Engineer: The target is the gammaproteobacterial ribosome maturation factor RimM: MSKDKQAAPGQPLVVGRITSVFGVKGWVKLYSHTDPMQGIFDYPNWWLKTASGWKSIELNQGRLQGRGLVAAVKGYNDRDLVKEICGMDVYIDASNLPDLDDGDYYWSQLEGLKVITKEGVLLGKVFQMMETGANDVLVVRACEGSFDREERLLPYVPDQYVLSVNLEQQEMVVDWDPEF

The starting design is a 94-residue minibinder: DDDEEKARLKRQLKRIGKEAQEILEAAGEDSVSDRRLYFMERFTKAMLRQVNRLEPRIDRISNRYFEEQLFLVKAFLRDVDAALKRLYARRRRR

Co-folded model of the target and the binder:
Amino acid sequence: MSKDKQAAPGQPLVVGRITSVFGVKGWVKLYSHTDPMQGIFDYPNWWLKTASGWKSIELNQGRLQGRGLVAAVKGYNDRDLVKEICGMDVYIDASNLPDLDDGDYYWSQLEGLKVITKEGVLLGKVFQMMETGANDVLVVRACEGSFDREERLLPYVPDQYVLSVNLEQQEMVVDWDPEF
Amino acid sequence: DDDEEKARLKRQLKRIGKEAQEILEAAGEDSVSDRRLYFMERFTKAMLRQVNRLEPRIDRISNRYFEEQLFLVKAFLRDVDAALKRLYARRRRR
Repeated sequence: MSKDKQAAPGQPLVVGRITSVFGVKGWVKLYSHTDPMQGIFDYPNWWLKTASGWKSIELNQGRLQGRGLVAAVKGYNDRDLVKEICGMDVYIDASNLPDLDDGDYYWSQLEGLKVITKEGVLLGKVFQMMETGANDVLVVRACEGSFDREERLLPYVPDQYVLSVNLEQQEMVVDWDPEF
Repeated sequence: DDDEEKARLKRQLKRIGKEAQEILEAAGEDSVSDRRLYFMERFTKAMLRQVNRLEPRIDRISNRYFEEQLFLVKAFLRDVDAALKRLYARRRRR
């Protein structure tokens, strides 16, 4: 018996976005959330969230083009077809990923979390992760109810500056002086 | 309490110094991407702002040790920022 085709990802994890058409032969430009950015090509089975539900697509080829990424998707071989998927986020099924150690998280899991000090002060939400080559850095932007309207750049160092992450409640607790 | 404030100031100066040193070491590695250099610059600028926020607190305690540490950390951050700018300038001239 052949295996039934999966109708949706078991655990959807956003890893990038199809941004625009590249050329006339059905290639697209990509924004990647992976590090290194070509790592998105290690996952050839992608999912798109469409208005009618999940759509599975399969990467045919991907490569670096200048400072960005381009890809060809199986079955999307002309410009008009690929326009239909431009603007869509690219997901993978995280249930197939290797287990991470306790306290390790993918960057897409951290983006959007409320950042609260151990004293209970809301600093904002994680807008973006920055890779500096040293510690990764949380870009925390103000949200409704935040202590102030300041953007903060916090080093992502578990157990030192980041005390806990609660994905169920979408909260991160930090040891951070709100005056900074 | 004055002792608690000194402890907090010492922690912040030590943290900033450590983070600045780590950025400088990363900037000295081969094959640093333009994107990483941009992020290093952003983080260094954020640390400079943090040091500027420490200055009035250190002025209030009027303690020579903290004044000297503030001066050293600030000078170091400016050296890191200048090093990053030189790396950007070389790449942008091509």

Where does it sit?

Analyst: Its first two helices cover the target's strand residues M130, V137, L153 and P155, the loop from E131 to N135, and the acidic tail ending in F180. All structures and binding changes here come from computational prediction, not measurement.

Engineer: The first design combines Q12I, R15V, R42V and F43E. Binder Q12 touches target F180, R15 meets Y161 and W176, R42 pairs with E151, and F43 covers V137, L153 and P155. Tell me if this compromises binding.

Analyst: Yes, severely: the prediction finds no reliable pose. Burying glutamate against a hydrophobic patch is a plausible cause, but four replacements share the blame. The starting design remains the parent, the best so far, on which replacements are made.

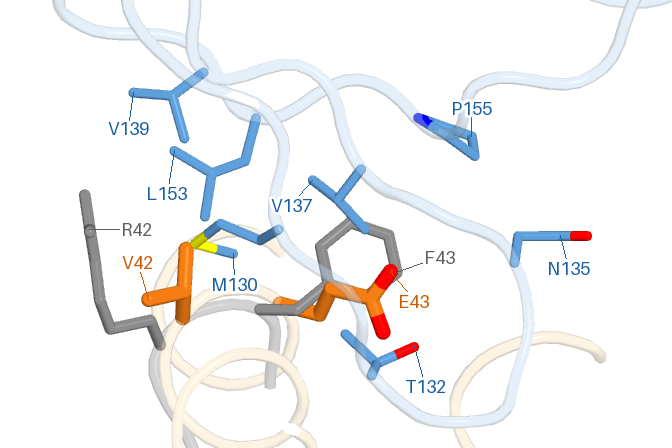
R42V and F43E overlaid on the parent's pose near target M130, V137 and L153, with old side chains gray, new ones orange and target residues blue. Here and below, any dashes link polar atoms that lie close in one sampled model; some don't hold up in repeat predictions, and the text doesn't count them.

Engineer: Is F43Y alone, on that same patch in helix 2, bad news for binding?

Analyst: No, the prediction is good news, and this becomes the parent. Tyrosine keeps target V137 and L153 and trades P155 for T132. It probably preserves the aromatic packing while reaching toward the polar loop.

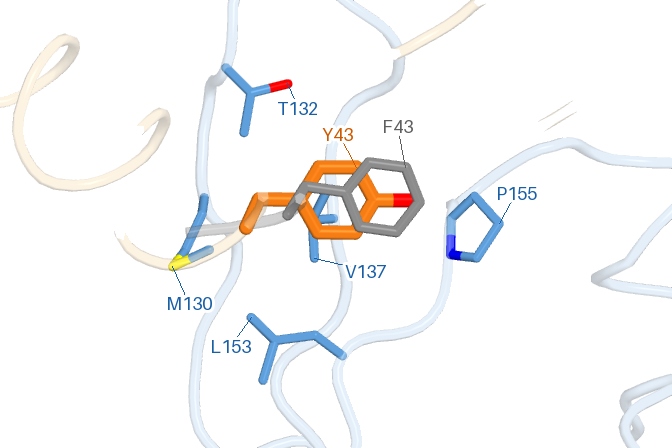
F43Y beside target T132, V137, L153 and P155.

Engineer: Next come R15G, E19Q, D30G and Y43F. Binder R15 rests on target P155 and Y161, E19 hydrogen-bonds to N135, Y43 covers the patch, and D30 has no lasting contact. How does binding change?

Analyst: Predicted binding erodes, so the parent stays. Q19 keeps its bond and F43 regains target P155, but G15 hardly reaches Y161. Glycine may also loosen helix 1.

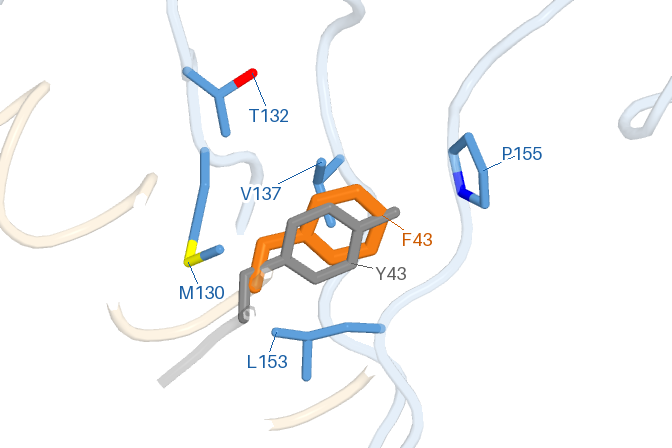
Y43F beside target T132, V137, L153 and P155.

Engineer: Binder E19 bonds to target N135, I23 grazes T132 and A134, and M40 rests on T132. After E19Q, I23R and M40L, how well does it bind?

Analyst: Probably far less well, by the prediction. L40 keeps its contact, and R23 adds hydrogen bonds to target T132 and N135. The contacts don't explain the drop, and we keep the parent.

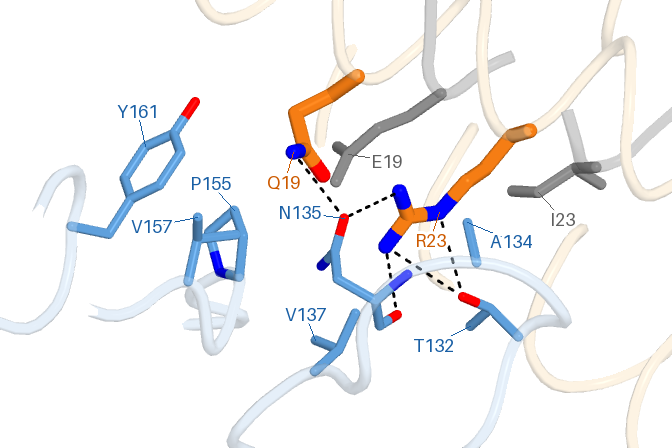
E19Q and I23R near target T132, A134 and N135.

Engineer: Now Y43F, R53K and R57H. Binder Y43 sits on the patch, R53 touches target E150 and F180, and R57 pairs with D177. Better, worse or the same?

Analyst: Predicted to be better, making a new parent. F43 holds target V137 and L153, K53 bonds to E179's backbone, and H57 also bonds to E179. Binder R8 gains salt bridges to D177 and E179. Since tyrosine won on its own earlier, I suspect the rearrangement around the tail helps, though nothing isolates it.

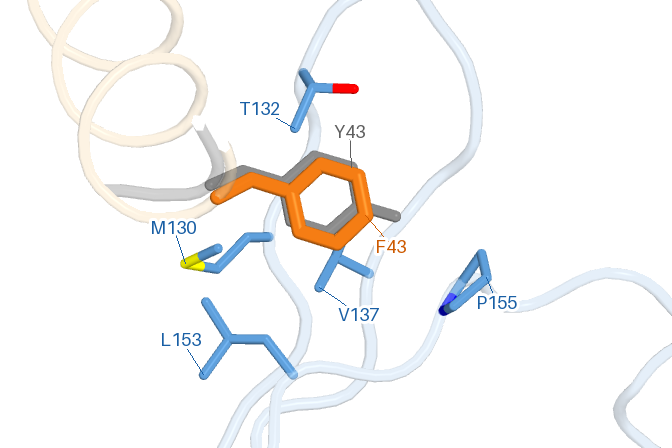
Y43F with target M130, V137 and L153.

Engineer: Tell me if R8Q, E19D and M40L compromise binding. Binder R8 has those salt bridges, E19 meets target N135 and P155, and M40 touches T132.

Analyst: Yes, predicted binding collapses, leaving no credible pose, and the parent stands. Glutamine cannot replace the charge pairs and aspartate has less reach, but their effects can't be separated from M40L's.

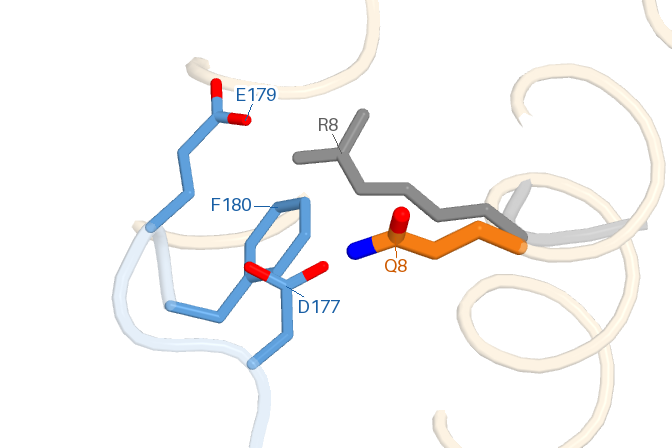
R8Q overlaid on the parent's pose near target D177 and E179.

Engineer: Are R36Q, F39Y, M40A and L54M bad news? Binder R36 pairs with target E131, F39 lies on M130 and E131, M40 on T132, and L54 on F180.

Analyst: No, they're predicted to be good news, and all four carry forward. Q36 stays against the loop without its salt bridge, Y39 adds target T132 as A40 withdraws, and M54 keeps F180. Binder R15 gains D175, and E19 bonds to Y161. Less bulk at 40 may let the helices settle, but the credit is shared.

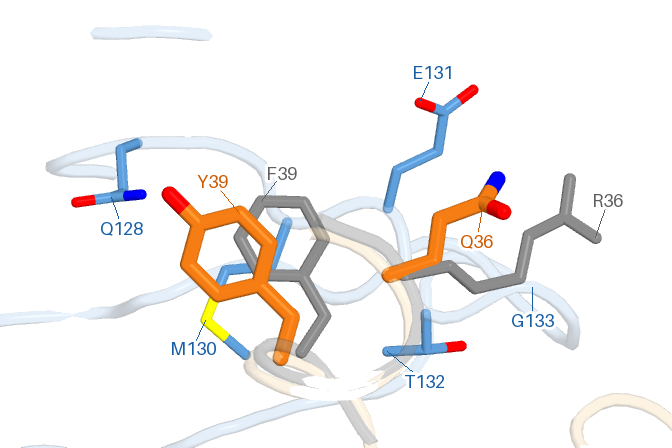
R36Q and F39Y along target M130 to G133.

Engineer: Binder A46 sits against target L153. Explain briefly how A46L changes binding.

Analyst: It sharply erodes predicted binding and is dropped. Leucine still touches L153, but binder R8 and R11 lose salt bridges to target E179 and D175. The larger side chain probably displaces the binder.

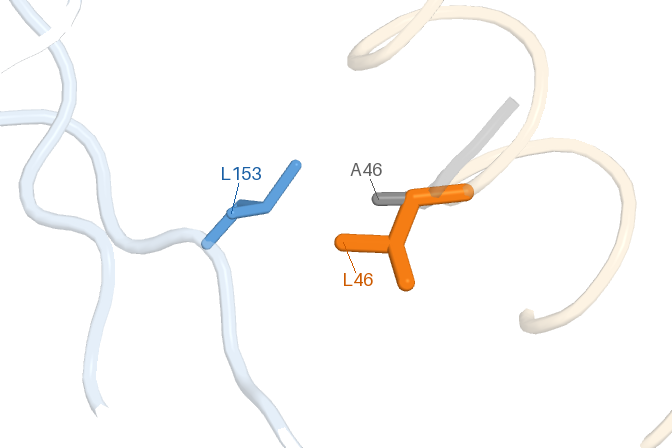
A46L against target L153.

Engineer: Binder E19 bonds to target N135 and Y161 and touches P155. After E19Q alone, how well does it bind?

Analyst: Less well than the parent, the prediction says. Glutamine keeps N135 and P155 but loses Y161, whose hydroxyl probably prefers a charged acceptor. E19 stays.

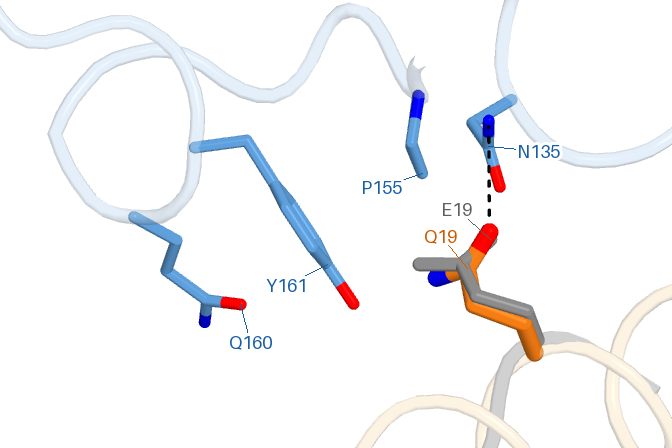
E19Q near target N135, P155 and Y161.

Engineer: Back at the alanine facing target L153, is A46S better, worse or the same?

Analyst: Far worse in the prediction, with no dependable pose, so alanine stays. A hydroxyl likely suits this greasy contact poorly. Together with the leucine result, that suggests a spot needing something both small and nonpolar.

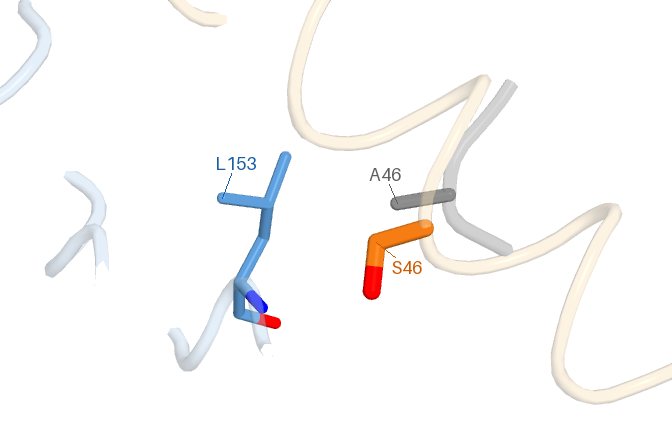
A46S overlaid on the parent's pose beside target L153.

Engineer: Binder K53 pairs with target E150 and rests on F180. Tell me if K53R compromises binding.

Analyst: No, predicted binding is about the same, and the parent is kept. Arginine loses E150 and approaches the target's like-charged R152, but bonds to F180's backbone. These changes may cancel.

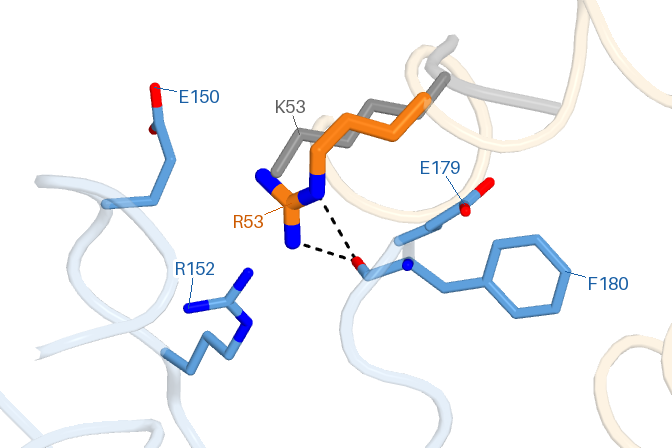
K53R among target E150, R152 and F180.

Engineer: Are R15M, E19F and R42E bad news? Binder R15 pairs with target D175, E19 bonds to N135 and Y161, and R42 pairs with E151 while lying on M130, close to R141.

Analyst: Yes, very bad news in the prediction, so none is kept. M15 and F19 both pack against target Y161, while E42 only skims M130 and L153. Hydrophobic contact apparently cannot repay the lost salt bridges and hydrogen bonds, though no single loss is isolated.

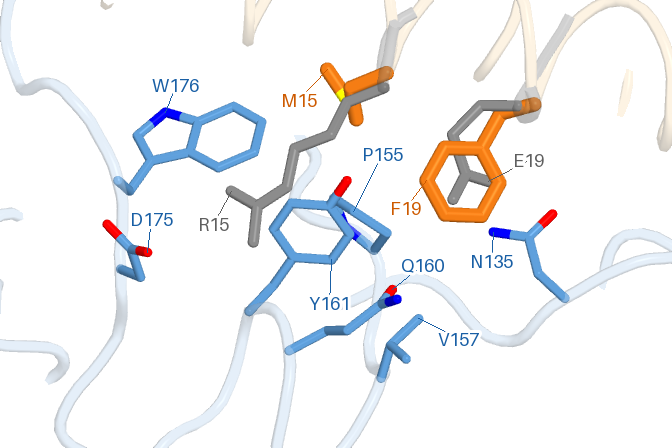
E19F and R15M near target N135, Y161, D175 and W176.

Engineer: Binder A26, in helix 1, lies against target G133 and A134. What does A26F do to binding?

Analyst: It greatly weakens predicted binding, and the parent stays. The ring touches the same residues, but binder E19 loses target Y161. The bulk probably pushes the helix off the loop.

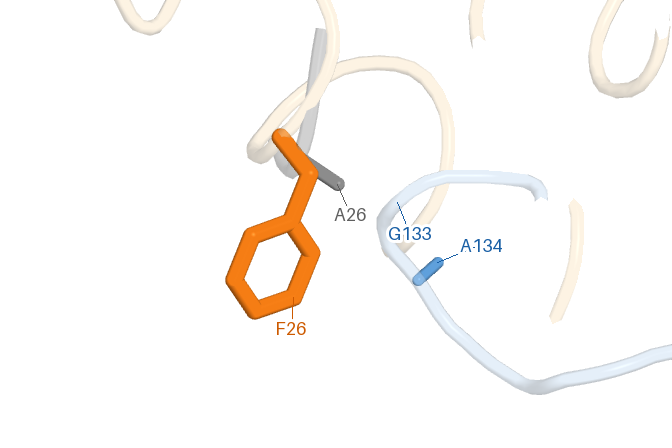
A26F against target G133 and A134.

Engineer: Binder H57 rests on target F180. After H57V, how well does it bind?

Analyst: Less well, as modelled, so histidine stays. Valine makes no lasting contact, and binder R8 loses target E179. It is probably too short to support the tail.

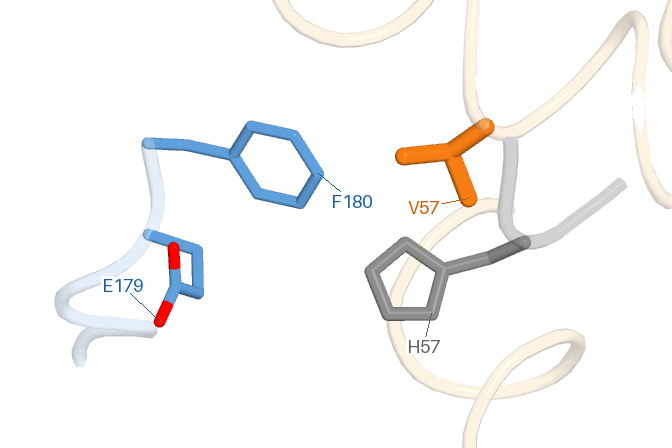
H57V near target E179 and F180.

Engineer: Consider Y39G, Q50I and R93A. Binder Y39 spans target M130 to T132, Q50 touches W176 and bonds to F180's backbone, and R93 has no regular partner. Better, worse or the same?

Analyst: Predicted to be about the same, leaving the parent in place. G39 scarcely touches the target, while I50 packs against W176 and F180. Either the ring is dispensable or isoleucine compensates.

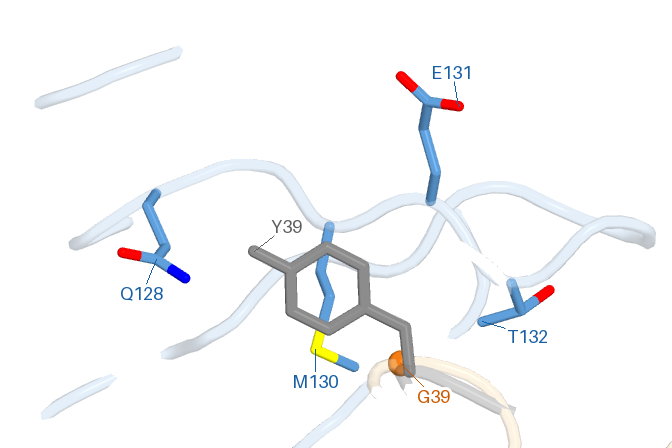
Y39G beside target M130, E131 and T132.

Engineer: Tell me if S31D, R42L and Q50I compromise binding. Binder S31 has no stable contact, R42 meets target M130 and E151, and Q50 meets W176 and F180.

Analyst: Yes, drastically: no convincing pose is predicted, and the design is dropped. Q50I was tolerated in other company, so I suspect the loss of R42's salt bridge, though S31D isn't cleared.

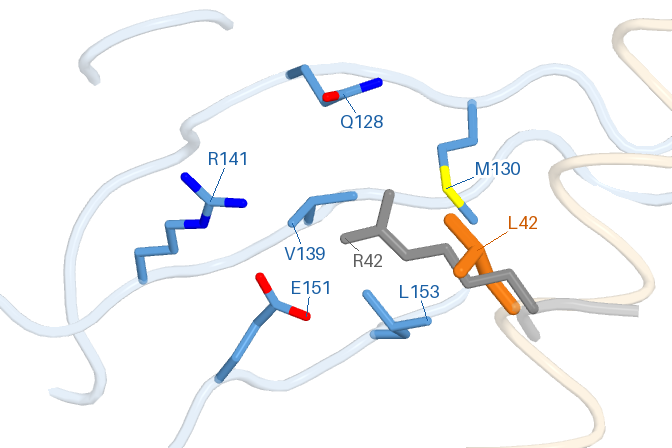
R42L overlaid on the parent's pose near target M130, R141 and E151.

Engineer: How does A26M, at the alanine facing target G133 and A134, change binding?

Analyst: It erodes predicted binding, though less than phenylalanine does. Methionine keeps both contacts, but binder I23 loses target T132. A flexible chain probably eases the crowding without removing it.

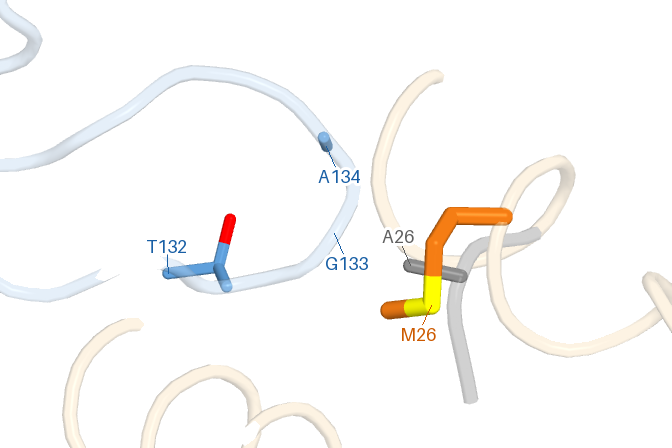
A26M beside target T132, G133 and A134.

Engineer: Which design is best overall?

Analyst: The current parent, with R36Q, F39Y, M40A, R53K, L54M and R57H. It has a confidently modelled interface and is predicted to bind far better than the start: DDDEEKARLKRQLKRIGKEAQEILEAAGEDSVSDRQLYYAERFTKAMLRQVNKMEPHIDRISNRYFEEQLFLVKAFLRDVDAALKRLYARRRRR

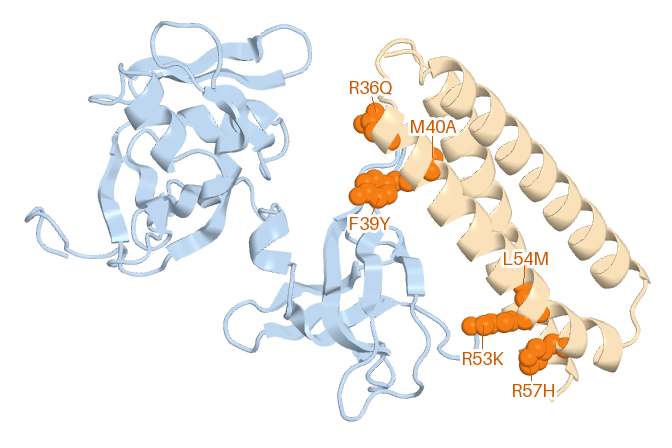
The final complex, with the target pale blue, the binder pale orange and side chains that differ from the start as orange spheres.

Engineer: What does this target want from a binder?

Analyst: The predictions favor an aromatic at binder position 43 over target V137 and L153, with alanine at 46 against L153 and at 26 against the G133 loop. They favor glutamate at 19 for target N135 and Y161, histidine over valine at 57 beside F180, and either lysine or arginine at 53.

Arginines at binder 8, 15 and 42, paired with the target's acidic tail and E151, look worth keeping, though they only ever change alongside other residues. Positions 39 and 50 appear more forgiving. The predictions argue against bulk at 26 or 46, a polar group at 46, and trading the charged contacts for hydrophobic ones.